The target was a transposase IS200-like domain-containing protein.

Target sequence: MSRNYKFKNSEGLYFVSFATVFWIDVFVRLPYFDGLVQSLNYCVDNKGMEVYAWCIMPSHVHLVFRSTIQKPEDLIRDFKSFTSKEVIGLIKDNNQESRREWLLNSFKKAGTANGNNTNNQFWQQHNKPVELWTPAIIDQKIDYTHNNPVVAGFVENDYEYLHSSARDYAGTKGLVKVIIT

Starting minibinder sequence: MLEDLSKEDVLLAYMQNGAEKYSLEPDEDEFELMRKVYSKEELEKGFKLYVEKYEEFKKATKKDRGEGFYLLR

Here is the predicted structure of the unmutated complex.
């Protein structure tokens, strides 16, 4: 039985997960991570996003957030649209990226196959939103978000991973402005 | 070797490797799209690049542990 992944409550706190097309490990170079980090902070500063937890894994993002000004689905759509263009541009311009041609062709194949009139698709279309109603469920999803790099074997402790909010929760200011709960 | 596997077995190796490492829920629609848009040779190249870059990233994150800085540009 499939889960019902919808943004039913526009004022709700949501856990979302979204991945690159074909689960490609795009986020393995600092400039690509920085593109997403800057965009998250832009959304916090200018688009009413409140971030409670975040993690950028090589092929996907986990985010615990609330949208205070606009519909949460619109905020995530805009974030994905902007970051798609920015990261593809960074790949095109990165002479150190040995995967460059394969990556760019993959995004083009995804765009064409999904019937999109654009030339590229970077993110898978779904966001898998789960509304978080209770403190216990909120804590579970924050812990899950922070534990991803540990389960993947990148770090021994969650706060060691630069590209998540785990260090904020451990008392060290991270890269994205978060609300600690 | 990937060259000795069928296209379907290469696809399954790609999916299994990702799902196990990232605890991702499999998406059959995305898997079917990969089957549709890639040749076997493209999948083999993609999988080799995936394993190579994953190991590079894993080493880089361990080296930068606690400092939060990755060496890859």

All structures and binding outcomes described here were predicted by computation rather than measured.

## Trial 1

Mutating Y to F at position 38, in a binder loop, was predicted to weaken binding. Y38 had rested against target F22, W102 and K109 and hydrogen-bonded to S106. Phenylalanine lacks the hydroxyl, so losing that bond was a plausible cause, although the variant could not be placed reliably. The starting design remained the template, the best design so far.

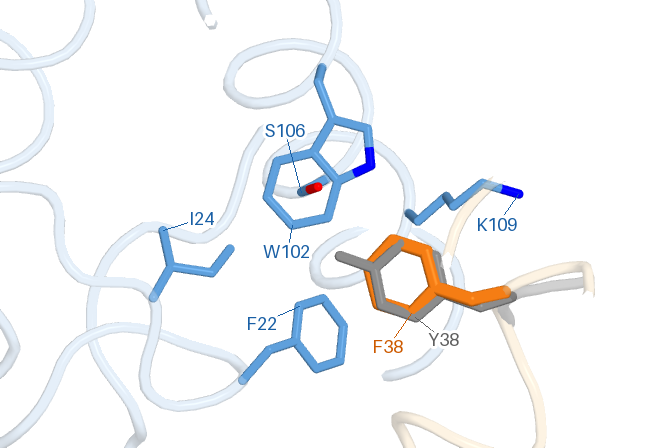
Y to F at position 38 near target F22, W102, S106 and K109, with the old side chain gray, the new one orange and target residues blue. Each close-up shows one of several predicted models, with close polar atoms joined by dashes; a bond that most other predictions lack is treated as absent in the text.

## Trial 2

Together, V to W at position 37 (helix 2) and T to Y at position 61 (helix 3) scored level with the template and were not kept. W37 retained a backbone hydrogen bond to target K109 but packed against T112 and A113 instead of F22 and K109. Y61 left target F154 for V155, Y161, L162 and H163. Binder L33 and R65 also lost contacts, so gains and losses may have cancelled.

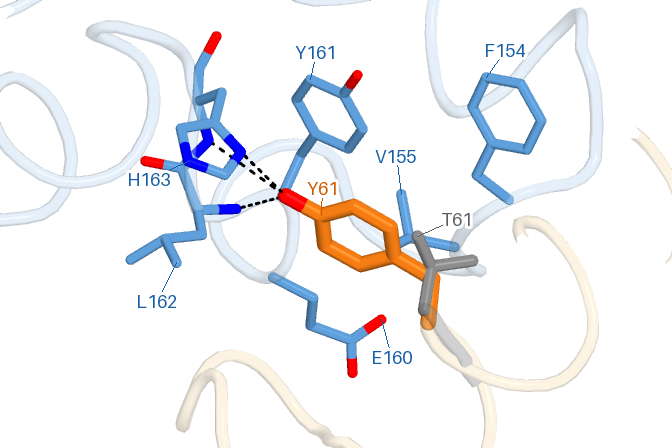
T to Y at position 61, with target F154, V155, Y161, L162 and H163.

## Trial 3

The predicted effect of L to E at position 33 (helix 2) with L to M at position 49 (helix 3) was strongly negative. L33 had covered target F22 and A113, while L49 lay against target R99 and W102. No dependable complex emerged. A charge in a nonpolar patch could be costly, but neither mutation was tested alone.

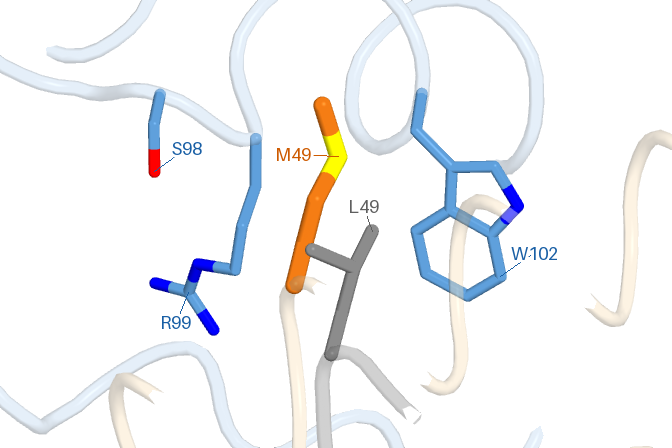
L to M at position 49, with target S98, R99 and W102.

## Trial 4

A variant with Y to R at position 14 (helix 1) and Y to Q at position 54 (helix 3) scored below the template. Y14 had only grazed target W23 and W102, whereas Y54 packed against target F154. Losing either ring may have mattered, but the variant's placement was too uncertain to tell.

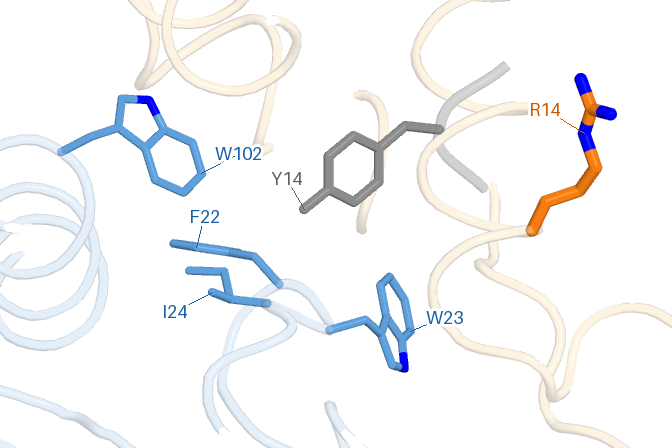
Y to R at position 14, overlaid on the template's pose, with target F22, W23, I24 and W102.

## Trial 5

Binding was predicted to weaken with Y to E at position 22 (helix 1) and R to N at loop position 65. Y22 had fitted against target M57, H60 and A152, and R65 had formed a salt bridge with target E156. The pair removed both an aromatic ring and a complementary charge, either of which could have contributed. The new contacts could not be modelled with confidence.

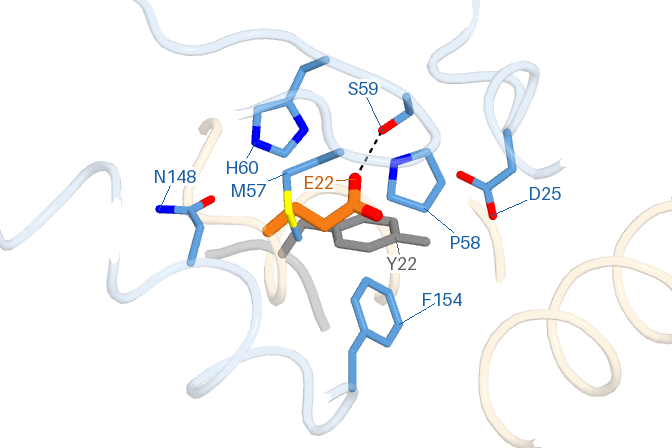
Y to E at position 22, with target D25, M57, P58, H60 and F154.

## Trial 6

Changing Y to Q at position 50, in helix 3, was predicted to strengthen binding greatly. Y50 had pressed against target D25, whereas Q50 lay against target I24. Binder R73 gained packing with target L30, while binder D27 lost its packing against target W23 and binder R65 lost its salt bridge. A slimmer, flexible polar side chain probably fitted this target loop better than a bulky ring. This variant became the template.

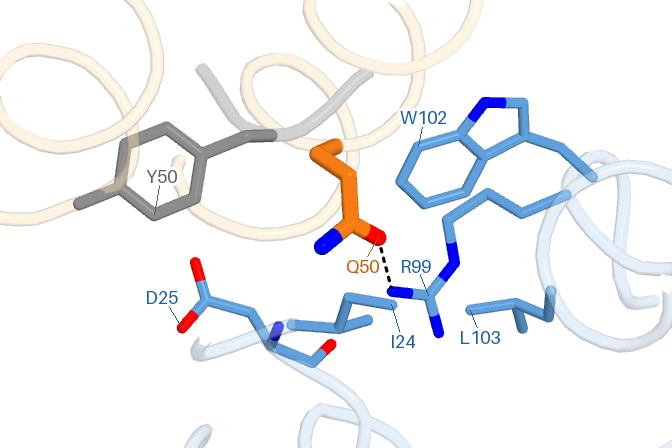
Y to Q at position 50, with target I24, D25, R99 and W102.

## Trial 7

The mutation K to R at position 21, in helix 1, left predicted binding essentially unchanged. Both residues formed a salt bridge with target D25, suggesting that either positive group would serve. Binder M15 gained contact with target W23 without evident benefit, and K21 was retained.

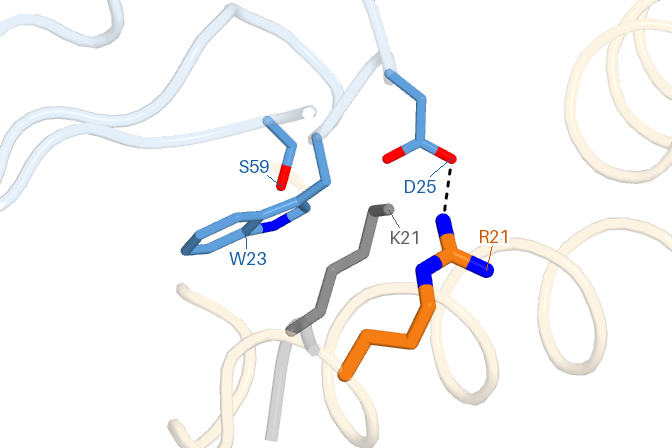
K to R at position 21, with target W23, D25 and S59.

## Trial 8

Combining E to R at position 42 (helix 3) with L to A at position 71 (helix 4) had a negative predicted effect. E42 had paired with target K109. R42 bonded to target E101 and N105 but brought a like charge near K109, which also lost contacts with binder V37 and Y38. A71 gave up contact with target L30, although binder F69 gained packing there. Repulsion, the shortened side chain or both may have outweighed the gains.

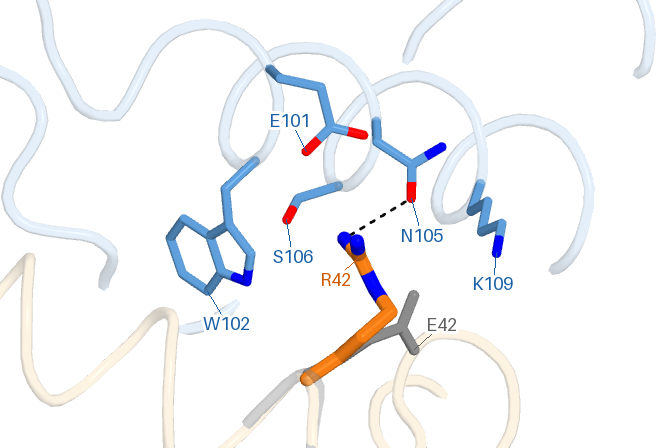
E to R at position 42, with target E101, W102, N105 and K109.

## Trial 9

With N to R at position 17, in helix 1, the design scored about the same as the template. N17 had made no persistent contact, while R17 formed a salt bridge with target D25. Because binder K21 already paired with that aspartate, another partner may have added little. The mutation was not carried forward.

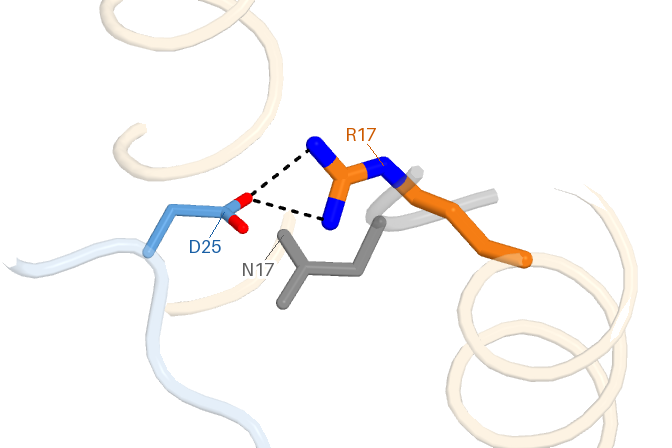
N to R at position 17 near target D25, with the old binder overlaid on the new pose.

## Trial 10

Two loop mutations, Y to G at position 38 and R to K at position 65, together scored far below the template. G38 kept none of the tyrosine's contacts with target F22, W102, S106 and K109, and binder E42 and L49 also lost interactions. Position 65 merely brushed target E160 before and after. The contacts pointed to the missing tyrosine, though the trial did not isolate it.

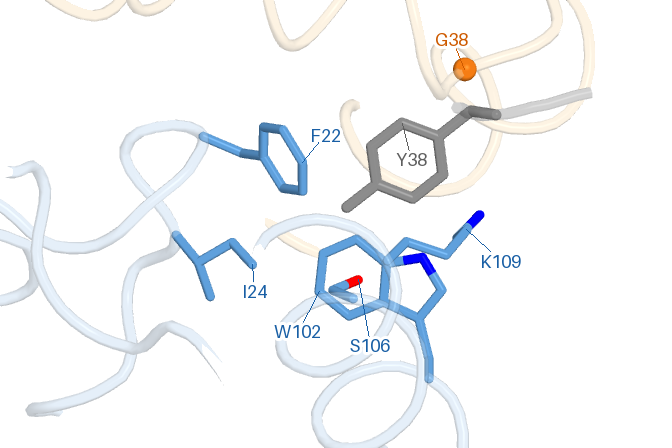
Y to G at position 38, with target F22, W102, S106 and K109.

## Trial 11

The predicted effect of L to V at loop position 24 was neutral. L24 had touched target W23 and H60, whereas the shorter valine made no lasting contact. That packing therefore appeared dispensable, but the template kept its leucine.

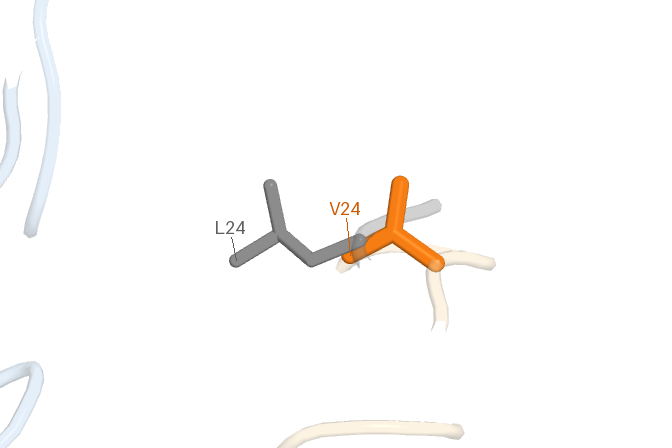
L to V at position 24, with the old binder overlaid on the new pose and no target residue near enough to draw.

## Trial 12

Introducing S to Y at loop position 23 and E to I at position 42 (helix 3) was predicted to weaken binding. S23 had skimmed target Y144, and Y23 packed against target V151. I42 lost the salt bridge to target K109 and the backbone hydrogen bond to target W102. As in trial 8, binder V37 and Y38 lost contacts with K109, suggesting that E42 helped hold the lysine in place, although both trials included a second mutation.

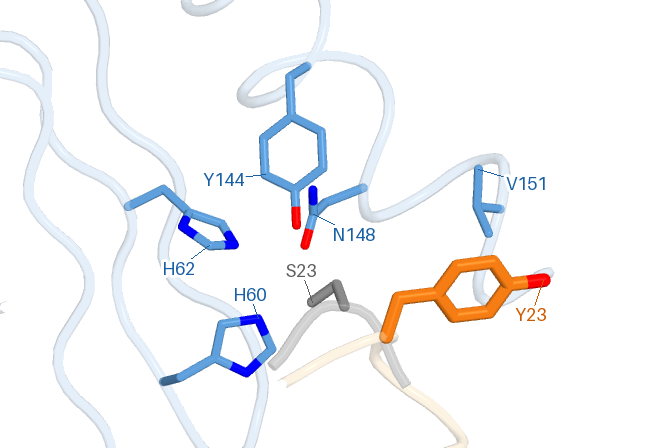
S to Y at position 23, with target H60, Y144, N148 and V151.

## Trial 13

Pairing Y to F at loop position 38 with Q to P at position 50 (helix 3) had a strongly negative predicted effect. The mutations removed the hydroxyl that bonded to target S106 and the glutamine that lay against target I24, and no reliable binding arrangement was found. F38 alone had been unfavorable on the earlier template, and proline may have added to the damage by distorting the helix.

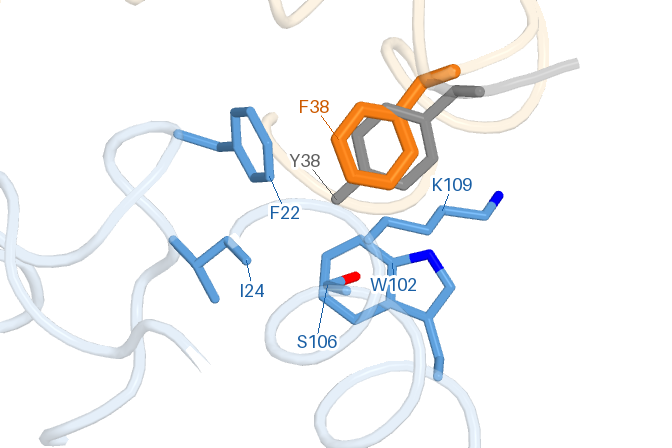
Y to F at position 38, with target F22, I24, W102, S106 and K109.

## Trial 14

The single mutation P to Q at loop position 26 scored below the template. Q26 packed against target W23, which proline had scarcely reached. Binder Y22 and K62 also gained contacts, while binder L24 lost target H60. These changes did not explain the result, though proline may have usefully stiffened the loop.

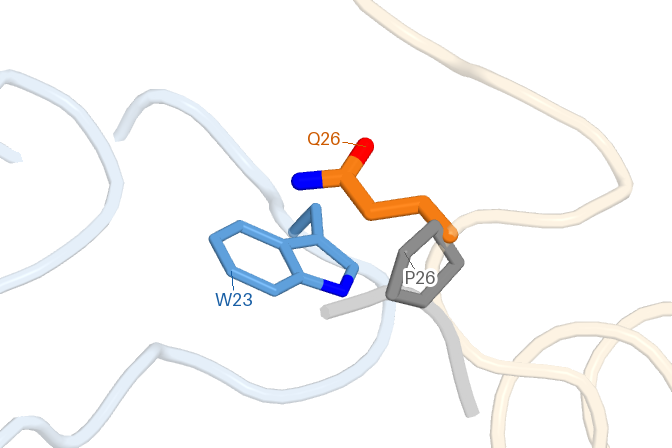
P to Q at position 26, with target W23.

## Trial 15

Together, G to A at position 18 (helix 1) and F to L at position 57 (helix 3) were predicted to strengthen binding. A18 packed against target W23, where glycine had made no stable contact. L57 kept target P58 and F154 but gave up V28, F33 and Y161. Binder Y22 gained packing with target D25, A152 and F154, while binder Y54, L71 and R73 lost some contacts. Alanine may have steadied its helix, and the smaller leucine may have let the binder settle differently, but their contributions were not separated. Both were kept.

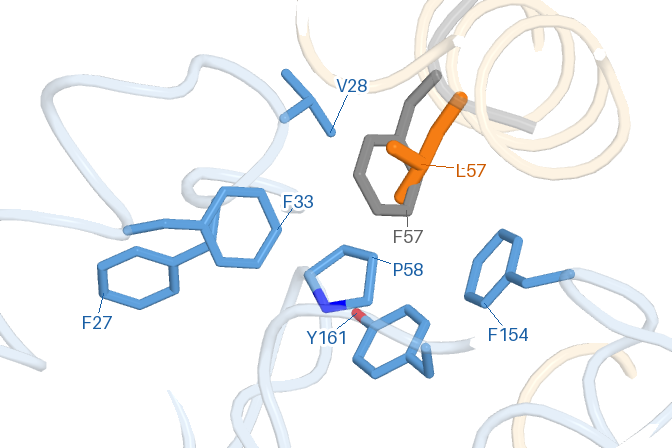
F to L at position 57, with target V28, F33, P58, F154 and Y161.

## Design and target preferences

The trial 15 variant was the best overall and scored far above the start. It carried G to A at position 18, Y to Q at position 50 and F to L at position 57.

Final sequence: MLEDLSKEDVLLAYMQNAAEKYSLEPDEDEFELMRKVYSKEELEKGFKLQVEKYEELKKATKKDRGEGFYLLR

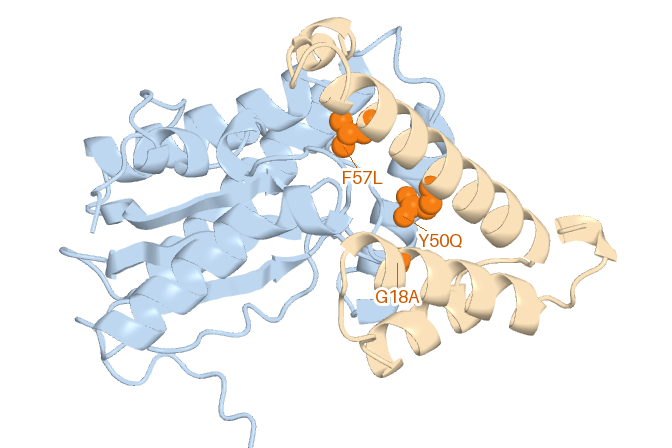
The final complex, with the target pale blue, the binder pale orange and side chains that differ from the start as orange spheres.

In this confidently modelled interface, nonpolar binder residues L33, M34 and V37 covered target F22, and binder L49 lay against target W102. Binder Y38 spanned both target rings and bonded to S106. The predictions favored tyrosine there and, less directly, an acidic residue at position 42 facing target K109.

Around target W23 to D25, they favored glutamine at position 50, which in the final model hydrogen-bonded to the target backbone, and accepted lysine or arginine at position 21. Small A18 and aliphatic L57 were favored as a pair. Target F154 was surrounded by binder Y22, Y54, L57, K58 and T61.

The predictions argued against phenylalanine at position 38, tyrosine at 50 and glutamine in place of P26. Paired mutations also cautioned against charge at 22 or 33, glycine at 38, proline at 50 and loss of the ring at 54. Extra contacts alone did not reliably improve predicted binding.